# Designing a minibinder against a Mut7-C RNAse domain-containing protein

The target is the Mut7-C RNAse domain-containing protein from a Spirochaetales bacterium, possibly one domain of it.

Target sequence: MQRQARPPIPIPSFILDVHLGKLARYLRLLGFDVAYANHWDDPEIVQKALEEHRTILTRDRGLLERKAVVSGYLVQNLKPEDQLQEVLDRFGLRPFLDPYSRCPLCGTPIEPISKEQVLSLLPPKVAKRYRKFYHCPSCGKVYWKGDHFRNLGELIQRARKASS

Starting binder, 82 residues: QVKLDENDPKVQKAMEKAKKEVEERKKEGKPMDEEERNHLAKKTAQDFIMKHGEGLTDDEALEKARQFFFLLKKALDEVAAQ

Predicted starting complex, target first:
Amino acid sequence: MQRQARPPIPIPSFILDVHLGKLARYLRLLGFDVAYANHWDDPEIVQKALEEHRTILTRDRGLLERKAVVSGYLVQNLKPEDQLQEVLDRFGLRPFLDPYSRCPLCGTPIEPISKEQVLSLLPPKVAKRYRKFYHCPSCGKVYWKGDHFRNLGELIQRARKASS
Amino acid sequence: QVKLDENDPKVQKAMEKAKKEVEERKKEGKPMDEEERNHLAKKTAQDFIMKHGEGLTDDEALEKARQFFFLLKKALDEVAAQ
């Protein structure tokens, strides 16, 4: 029924309950399409999930029990790091890790940008040390594969390990 | 038990397009690294299934995308190594 109403979506996209902000950030850092805002209420989350064909991730059974919900998953773990492993396993996402591809703040794919275009936004040491820069066209944040990825390396290593 | 048909002309066409992107970057002196090739393989596999996967359940689509991703990854890595 659900599949006949929309094209197939092989790698799921998600929308997260406002209480799952750290999980949303982790999934975005790993390259997954995640809608999240800390101010959306339940009816808004359900509406966006329908319009955008997203799977709702939440710890709130009441949200998932609404009749309009088509695709949802009740996250069992409490710690964000454990929640990440849970979601990667549940949806078979580990082959599709794509770090460095999306803005962790807004989820928009990041794009290459020349150093010259962003020079005024860079700390002098970063401008001296790094050559490749990326920006989020939606929120304007500038990224580089250095300091902001230090914590991401540990996250990536844990994400590539299967929970046995 | 869905299986990707590697001999499908649509699969072959998508494969050749991705290989050409890797080759073009090599010719420009800006070869794709492993992370860029992974990204290309993921995007190519996802776009292919969304375009050609009518009638598949989401689980079947995921499995075909996984199979195509690994096929693409192998081919793109081989082109990069030439």

Every structure and every binding effect described here is computed, with a model judging the interface; nothing has been measured.

## V22I

The first design changes one residue of the starting binder. Val22 sits in helix 1 and makes no steady contact with the target. The edit keeps it greasy and makes it slightly larger.

Binding is predicted to be about the same, so the starting binder remains the best design so far. Ile22 does not reach the target either. Elsewhere, the binder's Asp33 gains a salt bridge with target Lys145 and its Ala61 now packs against target Pro8, but these gains come with no predicted benefit. A small change between similar side chains away from the interface probably matters little.

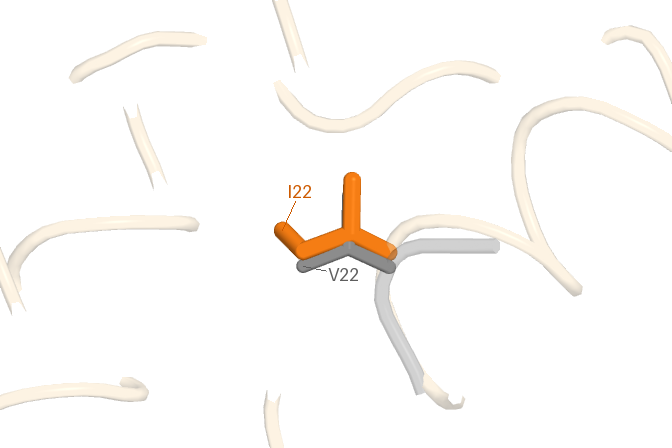
Close-up of V22I, with the old side chain gray and the new one orange; target residues are drawn in blue in such views, but none is close enough to appear here. Throughout, dashed lines are the polar contacts of just the one model drawn; only those that persist from model to model count as bonds in the text.

## D58I

Asp58 lies in helix 3 of the binder. Its side chain forms a salt bridge with target Arg6 and hydrogen-bonds to the backbone of target Ile9. The edit puts a greasy, uncharged isoleucine there.

This design is predicted to bind far worse, and the starting binder is kept. The model finds no reliable placement for the variant, so no new contacts can be described. The likely reason is charge: isoleucine cannot pair with Arg6 or replace the hydrogen bond.

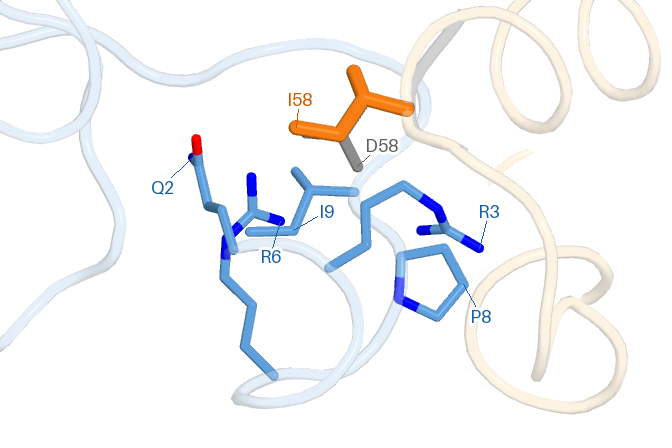
Close-up of D58I, laid onto the earlier design's pose, with target residues Arg3, Arg6, Pro8 and Ile9 among those drawn.

## H39K

His39, in helix 2 of the binder, both hydrogen-bonds to target Asp98 and packs against it. Lysine is also polar, and it brings a full positive charge close to that acidic residue.

The edit is predicted to impair binding severely, so the starting binder still leads. Without a trustworthy pose, Lys39's contacts remain unknown. Charge alone would seem to favor lysine here, so the loss may instead reflect the missing aromatic ring.

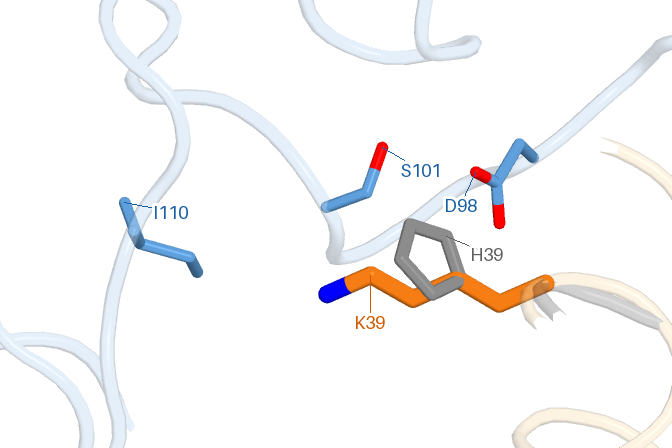
Close-up of H39K, laid onto the earlier design's pose, with target residues Asp98, Ser101 and Ile110.

## L56K/D58L/L62Y

Three edits come together in this design. Leu56, in the loop before helix 3, makes only marginal contact with target Pro8. Asp58 holds the salt bridge with target Arg6 and the hydrogen bond to the backbone of Ile9. Leu62, further along helix 3, packs against target Pro10 and Phe96. The edits make the first residue charged, the second greasy and the third aromatic with a polar hydroxyl.

The combination is predicted to bind far worse than the starting binder, which stays in place. Again the model gives no dependable pose. Losing the acid at position 58 is a plausible contributor, but the shares of the three edits cannot be separated.

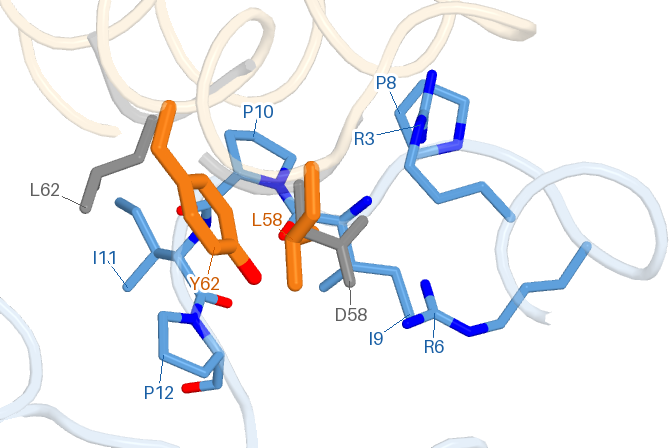
Close-up of L62Y and D58L, laid onto the earlier design's pose, with target residues Arg6, Ile9, Pro10 and Ile11 among those drawn.

## H39L/I49V/F70Y

Here His39, which hydrogen-bonds to and packs against target Asp98, becomes leucine. Ile49, also in helix 2, packs against target Pro10 and is trimmed to valine. Phe70, in helix 3, packs against target Pro95 and gains a hydroxyl as tyrosine.

Predicted binding drops sharply, and the starting binder is carried on. The new side chains have no confidently modelled contacts. Leucine cannot make histidine's hydrogen bond to Asp98, which may account for part of the loss; what the other two edits contribute is unresolved.

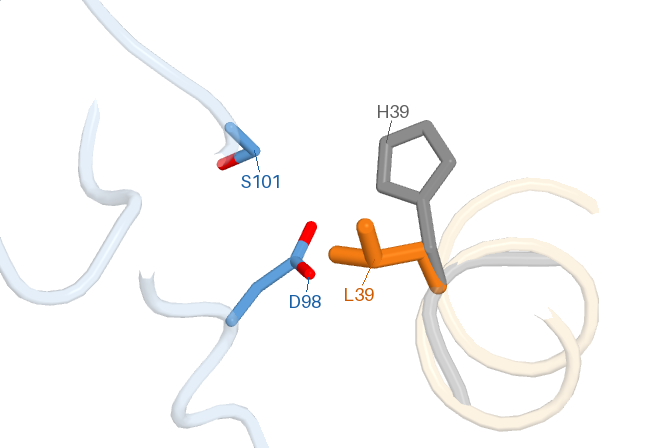
Close-up of H39L, laid onto the earlier design's pose, with target residues Asp98 and Ser101.

## K42L

Lys42 is a busy residue in helix 2 of the binder. It packs against target Ile11, Phe96 and Asp98, and its side chain hydrogen-bonds to the backbone of target Gly31 and Phe96. Leucine keeps some greasy bulk but has no charge or polar group.

The design is predicted to bind far worse, leaving the starting binder as the best design so far. No confident interface emerges for Leu42. The probable cause is lost polarity, since leucine's side chain cannot form either of those hydrogen bonds.

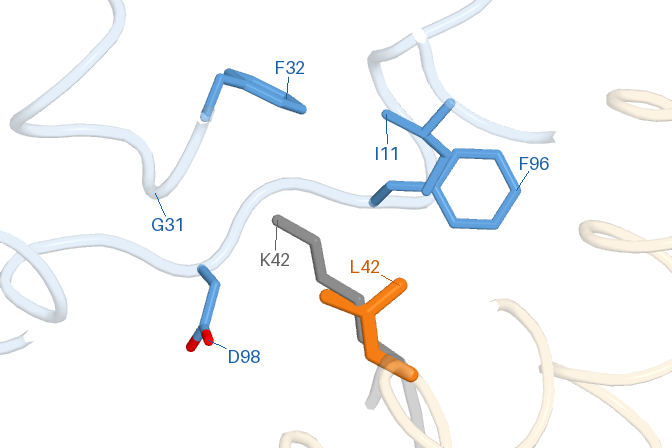
Close-up of K42L, with target residues Ile11, Gly31, Phe32, Phe96 and Asp98.

## L56Y/T57V/L62F

This design changes two loop residues and one in helix 3. Leu56, with its marginal contact to target Pro8, becomes tyrosine. Thr57, which packs against target Arg3, becomes valine. Leu62, packed against target Pro10 and Phe96, becomes phenylalanine.

Together the edits are predicted to impair binding severely, and the starting binder is retained. The modelled placement is too uncertain to show what the new residues touch. The larger ring at position 62 may fit poorly in a spot that holds leucine, but no design here tests that edit alone.

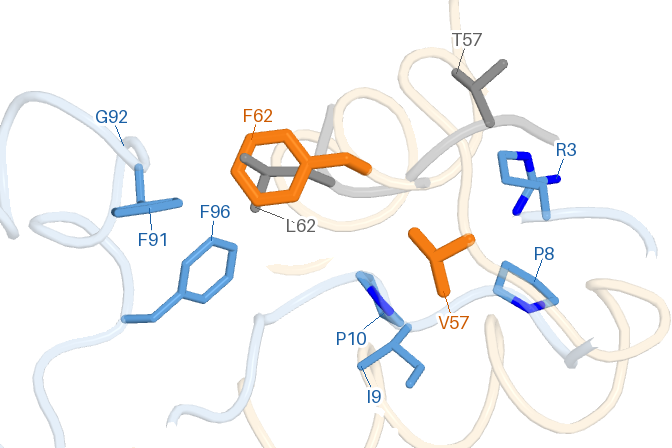
Close-up of L62F and T57V, laid onto the earlier design's pose, with target residues Arg3, Pro8, Pro10 and Phe96 among those drawn.

## G53M/D58I/A65L

All three edits add greasy bulk. Gly53, in a binder loop, only just reaches target Pro8. Asp58 carries the salt bridge with target Arg6 and the hydrogen bond to the backbone of Ile9. Ala65, in helix 3, makes marginal contact with target Pro10 and Phe96.

The design is predicted to bind worse, and the starting binder remains the reference. This time there is a pose to read, and it has shifted. Met53 packs against target Pro10, Ile58 against Pro8, and Leu65 against Ile11 and Phe96. Elsewhere, binder Asp33 gains a salt bridge with target Lys145, Glu35 packs against that same lysine, and Asn38 hydrogen-bonds to the backbone of target Leu97. In exchange, binder Lys42 loses its packing on Ile11, while Ile49 and Ala61 lose theirs on Pro10. The new greasy contacts apparently do not make up for what is lost, including the charge pairing with Arg6, though the edits cannot be judged separately.

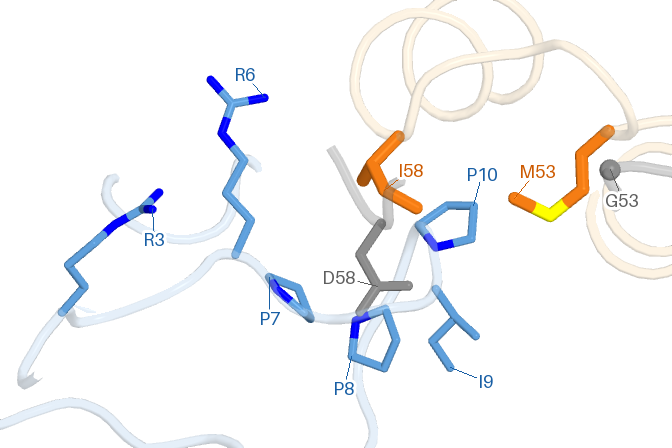
Close-up of D58I and G53M, with target residues Arg3, Arg6, Pro8, Ile9 and Pro10 among those drawn.

## F69A

Phe69, in helix 3 of the binder, packs against target Phe96. Alanine removes the ring and leaves only a small stub.

Predicted binding becomes far worse, so the starting binder is kept once more. The model does not commit to a pose for the variant. Loss of size and aromatic surface beside Phe96 is the likely reason.

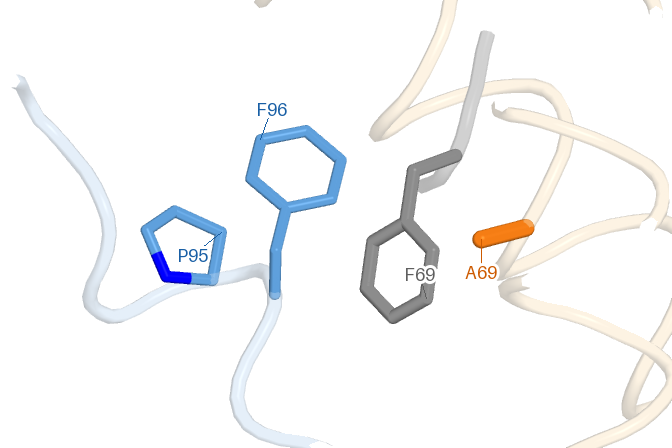
Close-up of F69A, with target residues Pro95 and Phe96.

## E35R

Glu35, in helix 2 of the binder, forms a salt bridge with target Lys145. Arginine reverses its charge.

The edit is predicted to impair binding severely, and the starting binder goes forward unchanged. Arg35's contacts cannot be stated with confidence. Two positive charges would now face each other where opposite charges had paired, and that repulsion probably explains the drop.

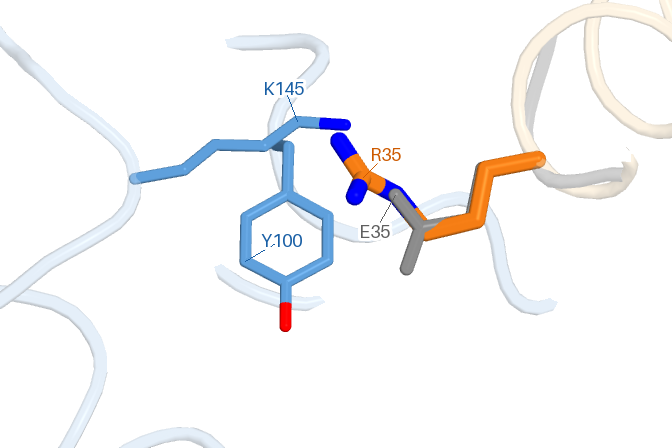
Close-up of E35R, laid onto the earlier design's pose, with target residues Tyr100 and Lys145.

## H39F

His39 comes up again, with its hydrogen bond to target Asp98 and its packing against the same residue. Phenylalanine keeps an aromatic ring but gives up the polar part.

This design, too, is predicted to bind far worse than the starting binder, which holds its place. No firm contacts are modelled for Phe39. A ring without a hydrogen-bonding group seems a poor partner for a charged aspartate.

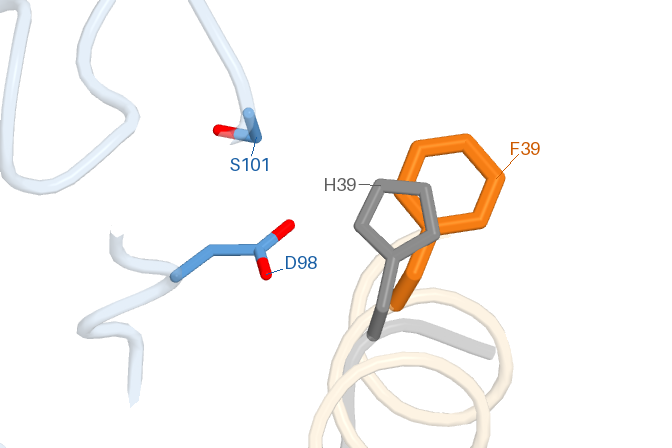
Close-up of H39F, with target residues Asp98 and Ser101.

## D58F

Asp58, partner of target Arg6 and of the Ile9 backbone, is replaced here by a large aromatic residue.

Binding is predicted to suffer greatly, and the starting binder stays the best design so far. The variant has no settled pose. Phenylalanine, like the other uncharged residues tried at this position, cannot form a salt bridge with Arg6, which is the simplest explanation.

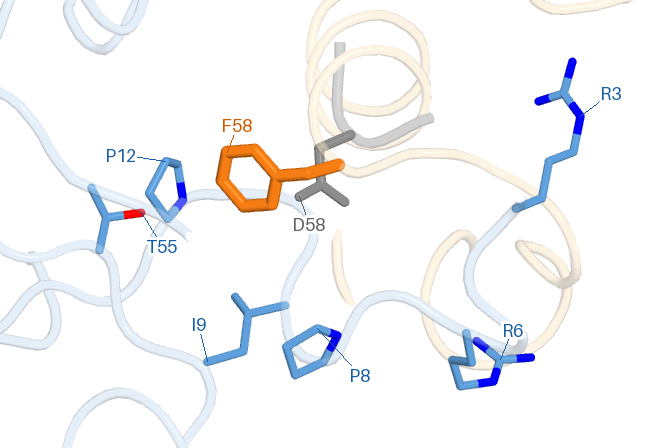
Close-up of D58F, with target residues Arg3, Arg6, Pro8 and Ile9 among those drawn.

## M50R

Met50 sits in helix 2 of the binder and packs against target Pro10. Arginine is also long, but it carries a positive charge.

The edit is predicted to improve binding, and this design becomes the new best, so Arg50 is carried forward. Arg50 still packs against Pro10, and no other contact change is seen. The contacts therefore do not explain the gain; they show only that a long charged side chain can keep this packing.

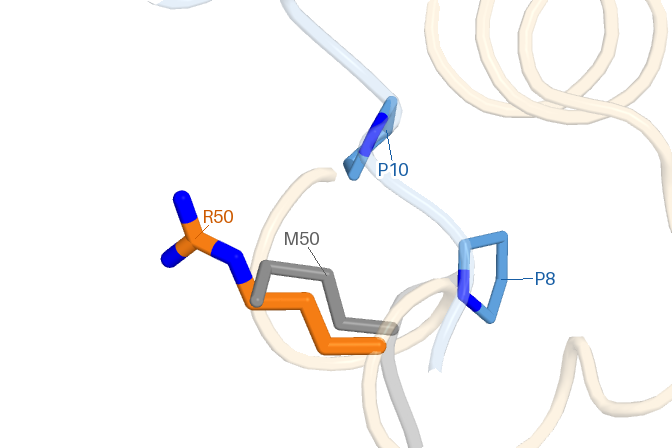
Close-up of M50R, with target residues Pro8 and Pro10.

## L40F/Q46D/D47E

Three helix 2 edits are added to the design carrying Arg50. Leu40 and Asp47 have no steady contact with the target; they become phenylalanine and glutamate. Gln46, which packs against target Pro10 and Ile11, becomes aspartate.

The combination is predicted to bind better, and all three edits are kept in the new best design. Asp46 still packs against Ile11 but no longer against Pro10, while Phe40 and Glu47 remain without steady target contacts. The gains are at unedited binder residues: Glu35 packs against target Tyr100, Asn38 hydrogen-bonds to the backbone of Leu97, and Lys42 forms a salt bridge with Asp98. These added contacts may underlie the improvement, but which edit brings them about is unknown.

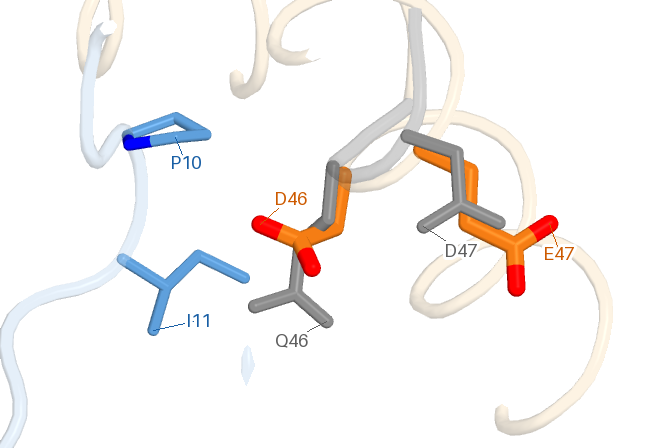
Close-up of Q46D and D47E, with target residues Pro10 and Ile11.

## F69H

Phe69 still packs against target Phe96 in the best design so far. Histidine is smaller but keeps an aromatic ring, and it adds polarity.

The design is predicted to bind better, and His69 joins the edits carried forward. Its side chain now hydrogen-bonds to the backbone of target Pro95. Nearby, binder His39 gains packing on target Ser101, and Ala65 packs against Phe96. The new polar contact probably helps offset the lost packing of the phenylalanine ring.

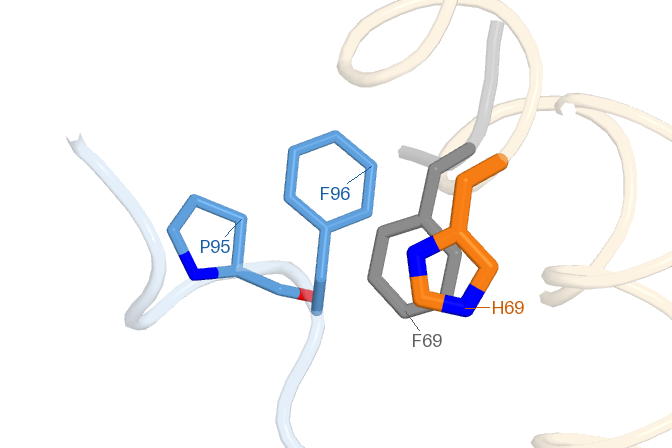
Close-up of F69H, with target residues Pro95 and Phe96.

## V22I, on the design with His69

The helix 1 edit returns on the newer background. Val22 still makes no steady contact with the target.

Predicted binding is again essentially unchanged, so the design with Val22 is kept. Ile22 touches nothing on the target, and no other contact changes are seen. Its distance from the interface likely explains the neutral result.

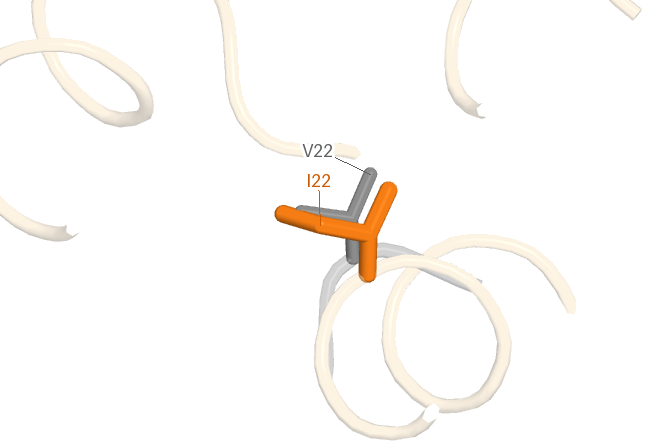
Close-up of V22I on the later design, with no target residue close enough to be drawn.

## The overall best design

The best design overall combines M50R, L40F/Q46D/D47E and F69H. It is predicted to bind far better than the starting binder, with a confidently modelled interface.

Final binder sequence: QVKLDENDPKVQKAMEKAKKEVEERKKEGKPMDEEERNHFAKKTADEFIRKHGEGLTDDEALEKARQFHFLLKKALDEVAAQ

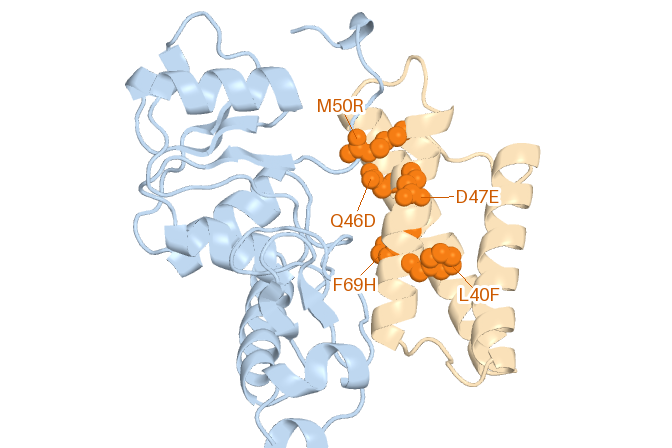
The whole final complex, with the target in pale blue, the binder in pale orange, and the side chains that differ from the start as orange spheres.

## What this target wants from a binder

The predictions favor a binder that matches the target's charges along helix 2 and the start of helix 3. Position 58 appears to need an acid for target Arg6: every design that replaces it with a greasy residue is predicted to do worse, alone or in combination. Position 35 favors glutamate opposite Lys145, and reversing its charge is costly. In the final model, binder Asp33 and Glu36 also pair with target lysines, though neither was varied.

Position 39 favors histidine beside Asp98. Lysine and phenylalanine each fail alone, which suggests that neither polarity nor an aromatic ring is enough by itself. Position 42 favors lysine, which combines packing with hydrogen bonds to the target's backbone and, in the final model, a salt bridge with Asp98.

Around target Pro10, Pro95 and Phe96, the interface is greasier but still welcomes polar groups. Position 69 favors an aromatic side chain, with histidine predicted to do better than phenylalanine and alanine much worse, although the two edits were tested on different backgrounds. Position 50 tolerates, and is predicted to benefit from, arginine. Leucine at 62 packs well in the models, but its replacements were tried only alongside other edits, so its importance remains uncertain.

The clearest things to avoid are greasy residues at 58, a positive charge at 35, and the loss of lysine at 42 or of the ring at 69. Position 22 offers little either way.